Q: What surface does this minibinder cover on its target, a bacterial DUF4194 domain-containing protein?

A: A largely hydrophobic patch formed by helices and an adjoining loop, with several charged side chains alongside. All structures and binding changes here are computed from predicted interfaces, not measured.

Q: The target sequence is: MNEESNTLSLVLIKLFKGVLYLEEEPSLWQHLLKLQTKVRDYVRIIGLDLVFLEDEGVAWLKPKLVEDGEEPLPSLVPKRQLSYPVSLLLALFRRKLVEHDASSGDSRLILNKEDVVEQLRLFLPSGSNEARIMDQIDTYINKIVELGFVRRLHNDSSKIEVKRIIKAFVDAQWLHDFEQKLQAYALHAGAAQGN

The 89-residue binder starts as: GEEERAAALAGLRRRTRQRMRGFYDIYVDGITSAEIEAQIEAFEGSEAYARYVAGVMAARSSEDADELEIRDFFVYLLPFFRRFKRRRQ

The two are predicted to dock like this:
Amino acid sequence: MNEESNTLSLVLIKLFKGVLYLEEEPSLWQHLLKLQTKVRDYVRIIGLDLVFLEDEGVAWLKPKLVEDGEEPLPSLVPKRQLSYPVSLLLALFRRKLVEHDASSGDSRLILNKEDVVEQLRLFLPSGSNEARIMDQIDTYINKIVELGFVRRLHNDSSKIEVKRIIKAFVDAQWLHDFEQKLQAYALHAGAAQGN
Amino acid sequence: GEEERAAALAGLRRRTRQRMRGFYDIYVDGITSAEIEAQIEAFEGSEAYARYVAGVMAARSSEDADELEIRDFFVYLLPFFRRFKRRRQ
């Protein structure tokens, strides 16, 4: 198999998993630069657009707008299946970044896990076991790390950096889609699909 | 018995208010405490709230009680939240 075909596959796989950052994967970024047209053409077939912000060093996939009267394509992007706690945590991180930007400009936002736990505890099954709550929150944070919107600091895993791109990803359309998924959860359409 | 049921109901009402405050604070930039309290009052006076509370209380002994409480909170609140957001556009 030629290396260009493997390289395209690796770029696509990364983009389907989450955000591609120049600073984290410079070799894969260079491949994306060369393969932009092929990537864009491929993902458009399955209803996605490539968002490529070269000056910011970030790239990710976003659903194409569906024209009025068009039937939407089935979702192939795993992040459309995010649970309500993960989705709420994304919204919380976005809000914290908005607040931070209003007071601190463009500095990095680093949060303590304890602050995140305090705000999310009311939205998690409470149970009698504090260790279970902490494990649940760690699981949710790890999912968001996999998506590329936050990272744990190397020397202190209780500290979480919120990536600035989260403001572009968690936009009004994303929040609307999340609201509809929650509403469908108890309704026959969402429940029937999950049976 | 009756004392345990009353305590469970009081707890649910308290947690629901706390969740509404947190939810609106997260989703609505610049919302005031007065706006949040008005939304709580509107929700607590609704049939949606009555159905939410009845469902949670009926399932409080099940293994899924804690999870149901949170899942249904979002399901029953969302129509009120959507109406509120449309008014603010």
């Amino acid at each position: 198999m030629n290396e260009e075909s493997n390289t395209l596959s690796l770029v696509l796989i990364k983009l389907f998993k989450g955000v591609l950052y120049l600073e984290e994967e410079p070799s894969l970024w260079q491949h994306l630069l060369k393969l932009q047209t092929k990537v864009r053409d491929y993902v458009r077939i399955i209803g996605l657009d490539l968002v490529f912000l070269e000056d910011e060093g970030v790239a990710w996939l976003k659903p194409k707008l569906v024209e009025d009267g068009e039937e939407p394509l089935p979702s192939l992007v795993p992040k459309r299946q995010l649970s309500y706690p993960v989705s709420l945590l994304l919204a919380l991180f976005r809000r914290k970044l908005v607040e931070h930007d209003a007071s601190s400009g463009d500095s990095r936002l680093i949060l303590n896990k304890e602050d995140v736990v305090e705000q999310l505890r009311l939205f998690l099954p409470s149970g009698s076991n504090e260790a279970r709550i902490m494990d649940q929150i760690d699981t949710y944070i790890n999912k968001i790390v996999e998506l590329g919107f936050v990272r744990r600091l190397h020397n202190d895993s209780s500290k979480i950096e919120v990536k600035r791109i989260i403001k572009a990803f968690v936009d009004a359309q994303w929040l609307h889609d999340f609201e509809q998924k929650l509403q469908a959860y108890a309704l026959h359409a969402g429940a029937a699909q999950g049976n | 018995g009756e004392e345990e049921r009353a305590a469970a109901l009081a707890g649910l009402r308290r947690r629901t208010r706390q969740r509404m405050r947190g939810f609106y604070d997260i989703y609505v930039d610049g919302i005031t405490s007065a706006e949040i309290e008005a939304q709580i009052e509107a929700f607590e006076g609704s049939e949606a709230y009555a159905r939410y509370v009845a469902g949670v209380m009926a399932a409080r002994s099940s293994e899924d009680a804690d999870e149901l409480e949170i899942r249904d909170f979002f399901v029953y609140l969302l129509p009120f939240f959507r109406r509120f957001k449309r008014r603010r556009q």

Binder Leu77, in helix 4, has no steady target contact. True or false: L77Y strengthens predicted binding.

A: False; predicted binding gets weaker, and the variant cannot be placed reliably. The contacts don't explain why.

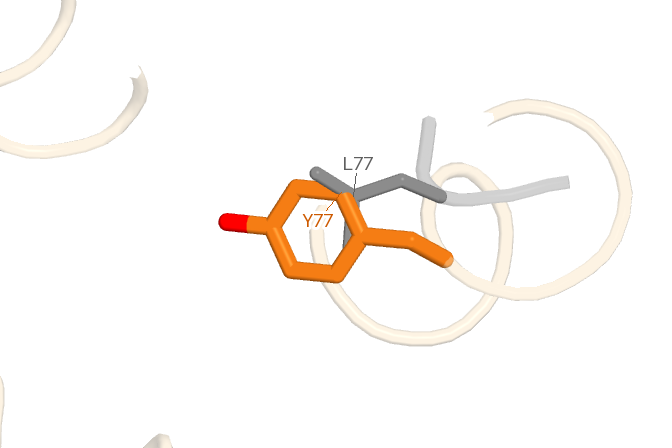
L77Y, with the old side chain gray and the new one orange; target residues, blue in close-ups, are too distant to appear. Each close-up shows one of several predicted models, with close polar atoms joined by dashes; the text counts only contacts that most of the models share.

Q: Binder Phe74, in helix 4, rests against target Tyr84, Phe123 and Leu182. Is the F74N variant worse than the parent sequence?

A: Yes, it is predicted to be worse, with no dependable pose. A small, polar asparagine probably cannot replace the ring among those hydrophobic neighbours.

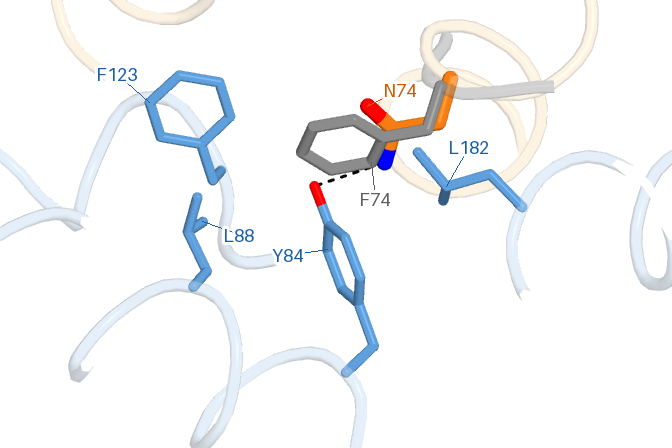
F74N with target Tyr84, Leu88, Phe123 and Leu182.

Q: Binder Arg19, in helix 1, lies against target Leu122 and Phe123 and hydrogen-bonds to the Leu122 backbone. Does R19F do anything to binding at all?

A: Yes, it greatly weakens predicted binding and leaves the pose uncertain. Phenylalanine's side chain cannot donate that hydrogen bond, which may explain the loss.

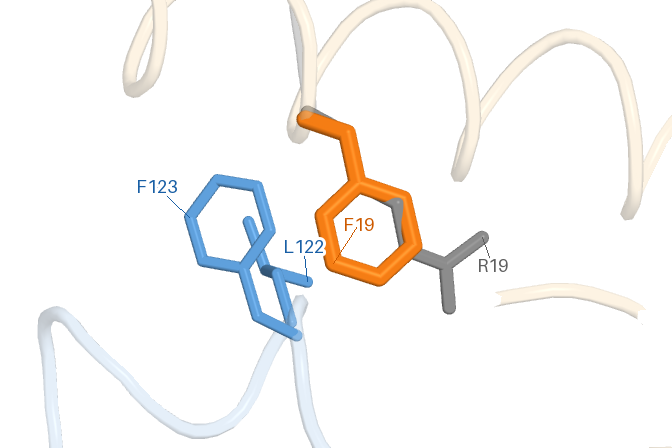
R19F, laid onto the parent's pose, with target Leu122 and Phe123.

Q: Binder Ile26, in helix 1, touches target Ala91 and Leu92. What's the binding outcome of I26Y?

A: A large predicted reduction. No trustworthy pose emerges; tyrosine is plausibly too bulky for this spot.

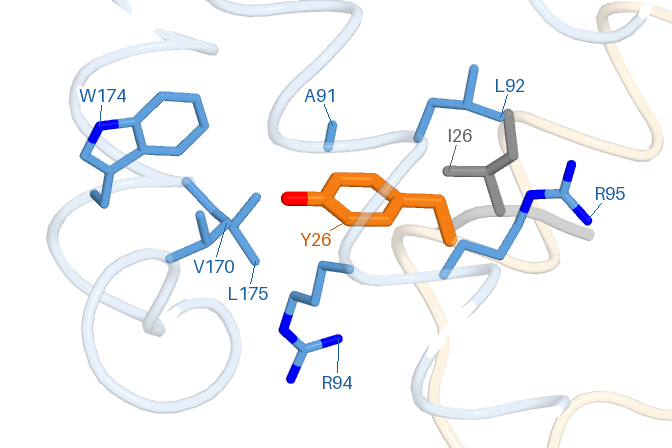
I26Y with target Ala91, Leu92, Arg94, Arg95 and Trp174.

Q: Binder Asp25, in helix 1, makes a salt bridge and a backbone hydrogen bond with target Arg95, and sits near target Glu99. True or false: D25R strengthens binding.

A: True, predicted binding improves, and D25R joins the parent sequence. The backbone bond survives, the pose shifts, and binder Phe23 meets target Phe123. Relieving repulsion from Glu99 probably outweighs losing the salt bridge.

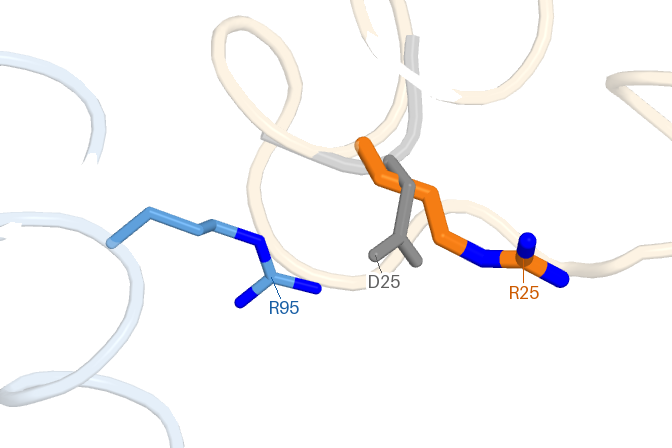
D25R with target Arg95.

Q: Binder Phe23, in helix 1, now contacts target Phe123 and Leu182. Is F23Q worse than the parent sequence?

A: Yes, far worse in the prediction, and its placement is unreliable. Polar glutamine likely makes a poor partner for these nonpolar side chains.

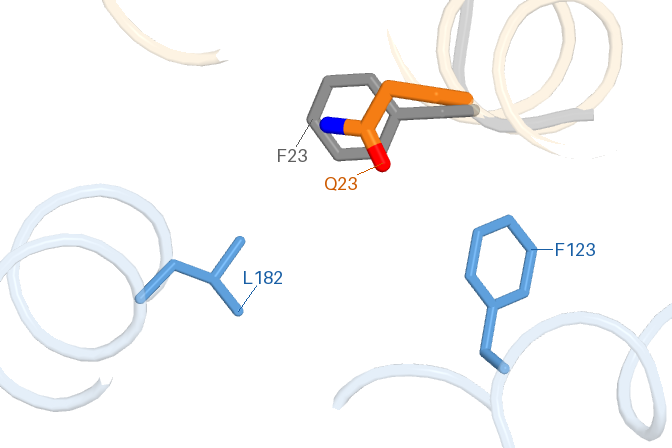
F23Q, laid onto the parent's pose, with target Phe123 and Leu182.

Q: Back at binder Ile26, against target Ala91 and Leu92, does I26M do anything?

A: Yes, it weakens modelled binding. Methionine keeps both contacts and reaches target Leu88, but binder Arg71 loses target Ala189. A long, flexible chain may fit less snugly than a compact, branched one, despite touching more.

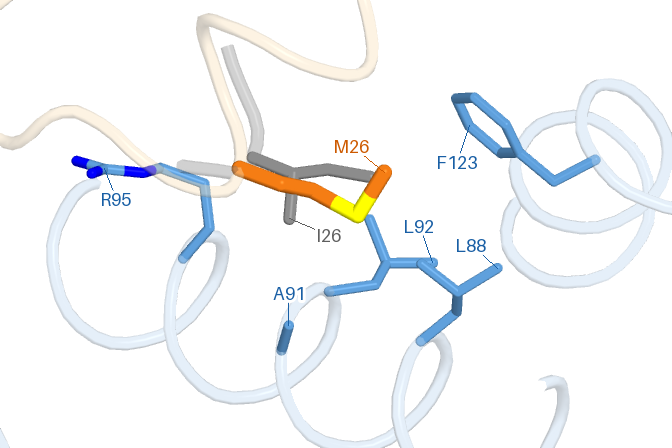
I26M with target Leu88, Ala91, Leu92, Arg95 and Phe123.

Q: Binder Tyr27, in helix 1, leans on target Leu175 and Phe178 and hydrogen-bonds to the Leu175 backbone. What's the outcome of Y27M?

A: A large predicted improvement, so it is carried forward. Methionine gives up the hydrogen bond but keeps both neighbours, and binder Ile26 gains target Leu88. A slimmer, flexible side chain may let the helix settle better than the rigid ring does.

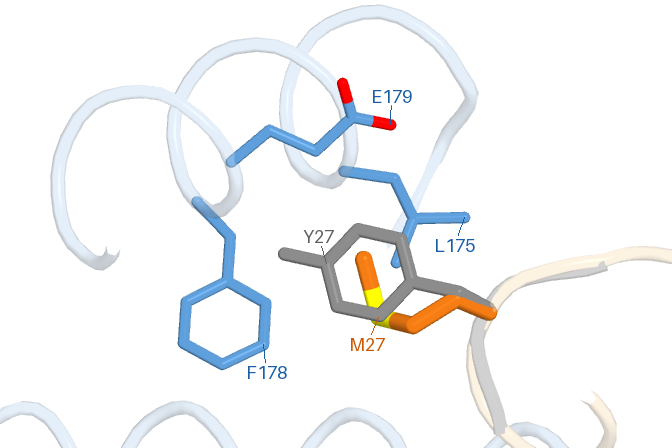
Y27M, with the old binder laid onto the new pose, beside target Leu175, Phe178 and Glu179.

Q: Binder Gly22, in helix 1, only grazes target Phe123. True or false: G22V strengthens binding.

A: True, computed binding improves, and the parent sequence takes on G22V. Valine nestles against target Gln119 and Phe123; binder Met27 gains target Glu179, while binder Phe23 loses Phe123. Valine probably fills space that glycine leaves empty, and may also steady the helix.

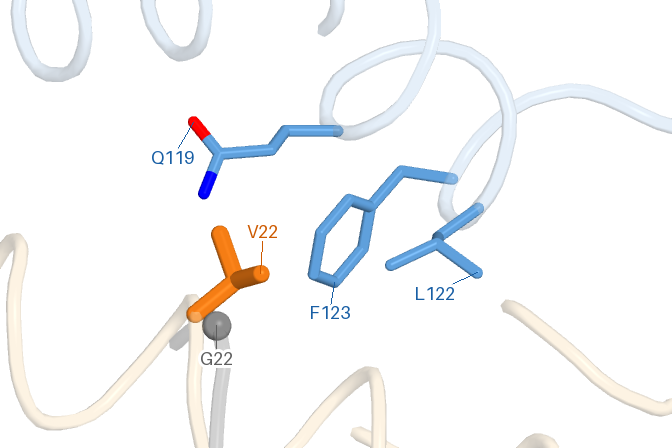
G22V with target Gln119, Leu122 and Phe123.

Q: Binder Arg83, in helix 4, has no lasting contact with the target. Is R83A worse than the parent sequence?

A: No, they're predicted to be comparable, so Arg83 stays. Alanine finds no steady partner either, suggesting that this charge contributes little.

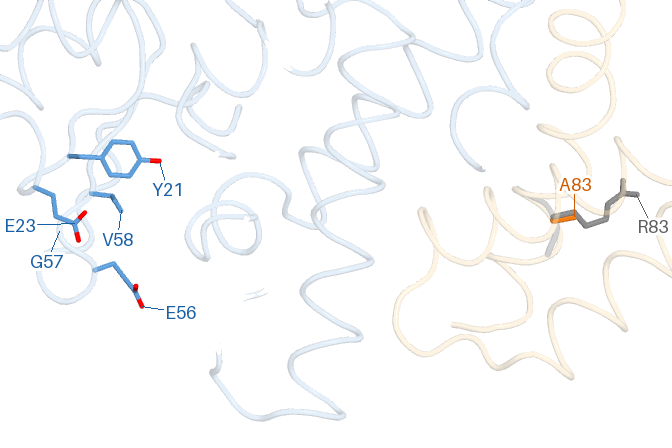
R83A with target Tyr21, Glu23 and Glu56.

Q: Binder Ile26 still sits against target Ala91 and Leu92. Does I26L do anything?

A: Not really; it's predicted to be neutral, and isoleucine stays. Leucine keeps the same contacts. Taken with tyrosine and methionine, this suggests a site suited to medium-sized, branched hydrophobic side chains.

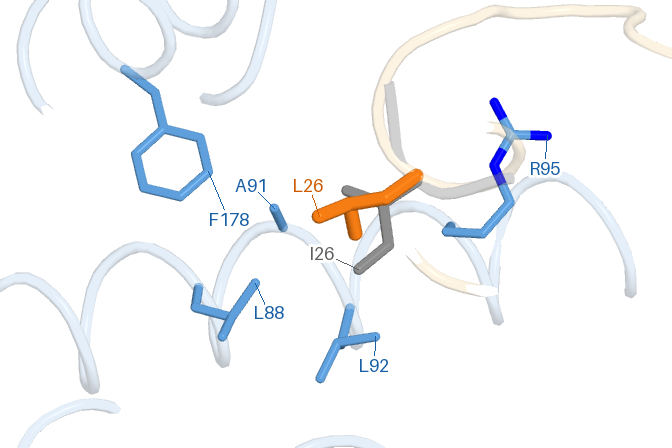
I26L with target Leu88, Ala91, Leu92, Arg95 and Phe178.

Q: Binder Ala48, in helix 3, doesn't consistently touch the target. What's the outcome of A48W?

A: No meaningful predicted shift, so it isn't kept. Binder Arg25 gains packing against target Arg95, but tryptophan itself makes no steady contact, probably because it lies outside the interface.

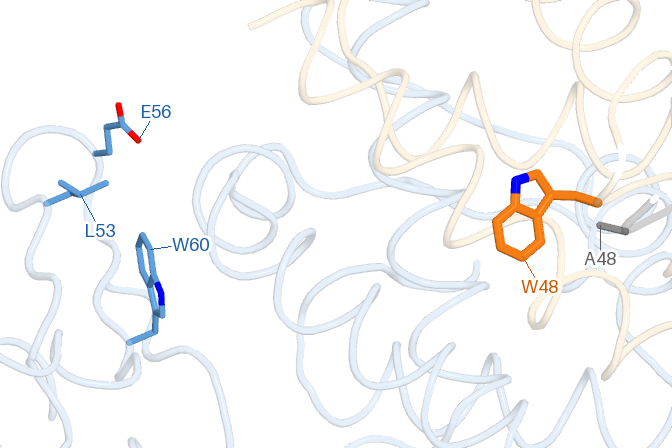
A48W with target Leu53, Glu56 and Trp60.

Q: Binder Arg51, also in helix 3, lacks a regular target partner. True or false: R51A strengthens binding.

A: False; predicted binding is essentially unchanged, and the parent sequence stands. Alanine is similarly unengaged, so there is presumably little to gain or lose.

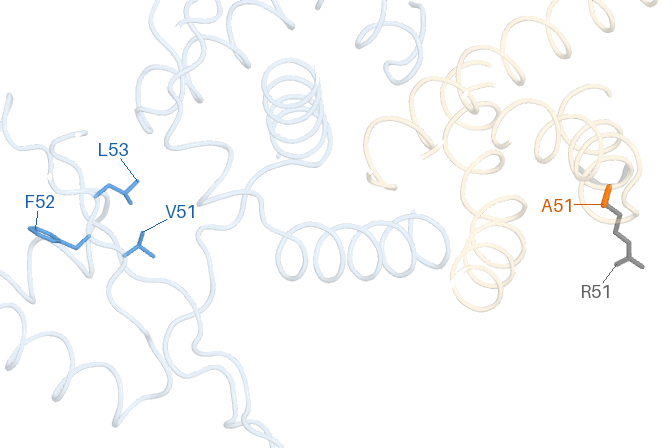
R51A with target Val51, Phe52 and Leu53.

Q: Binder Asp66, in helix 4, touches Pro125 in the target's loop and hydrogen-bonds to its Gly127 backbone. Is D66E worse than the parent sequence?

A: No, the predictions are comparable, and aspartate stays. Glutamate keeps those contacts and adds a hydrogen bond to the backbone of target Ser126. Its extra flexibility may offset that gain.

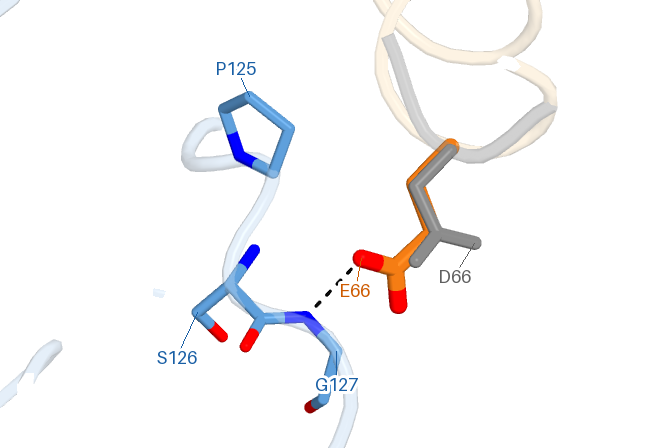
D66E with target Pro125, Ser126 and Gly127.

Q: Binder Val75, in helix 4, rests on target Ala186. Does V75I do anything to binding?

A: Not really; it's modelled as neutral and isn't adopted. Isoleucine still touches Ala186, and binder Asp66 gains a hydrogen bond to target Ser126. The added carbon apparently finds little more to cover.

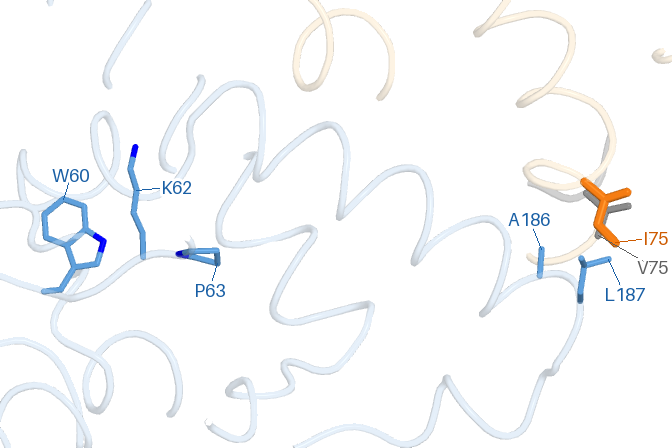
V75I with target Trp60, Lys62, Pro63, Ala186 and Leu187.

Q: Binder Phe80, in helix 4, makes no persistent target contact. What's the outcome of F80N?

A: No meaningful shift in predicted binding, so Phe80 stays. Asparagine has no steady contact either, though binder Arg25 gains packing against target Arg95. Unlike binder Phe74, this ring seems dispensable.

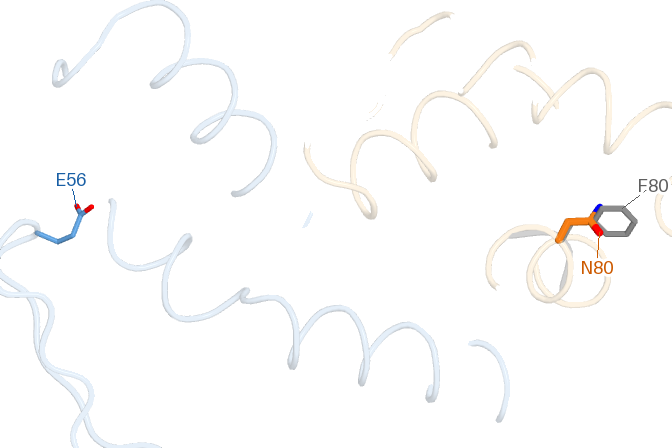
F80N with target Glu56.

Q: Which variant ranks best overall?

A: The one combining G22V, D25R and Y27M. It is predicted to bind far better than the start, with a confidently modelled interface. Its sequence is: GEEERAAALAGLRRRTRQRMRVFYRIMVDGITSAEIEAQIEAFEGSEAYARYVAGVMAARSSEDADELEIRDFFVYLLPFFRRFKRRRQ

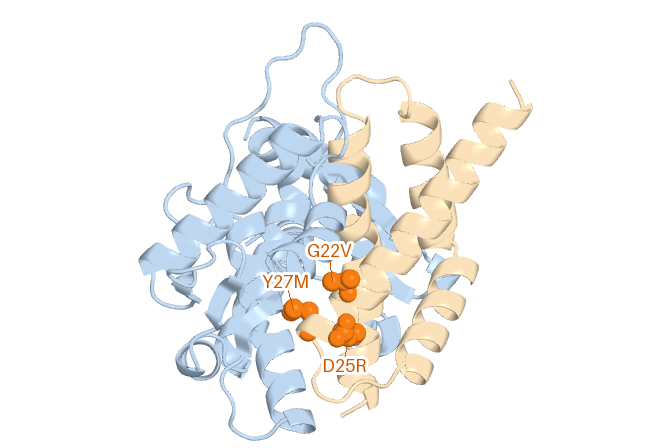
The whole complex, with the target pale blue, the binder pale orange and side chains that differ from the start as orange spheres.

Q: So what does this target want from a binder?

A: The predictions favor closely fitted hydrophobic side chains on binder helices 1 and 4. That means valine at 22 against target Gln119 and Phe123, isoleucine or leucine at 26 against target Ala91 and Leu92, and methionine rather than tyrosine at 27 against target Leu175 and Phe178. Binder Phe23 and Phe74 both cover target Leu182.

Around that core, they favor binder Arg19, bonded to the backbone of target Leu122, and arginine over aspartate at 25, which pairs with target Glu99 in the final model. That model also pairs binder Asp29 with target Arg94 and Arg95, and binder Arg82 and Lys85 with target Glu179, though no variant tests those salt bridges.

On the binder, the predictions argue against polar amides at 23 or 74, phenylalanine at 19, tyrosine or methionine at 26, and tyrosine at 77. The mutations at 48, 51, 66, 75, 80 and 83 change little. Shape and charge that suit the local surface appear to matter more than simply adding contacts.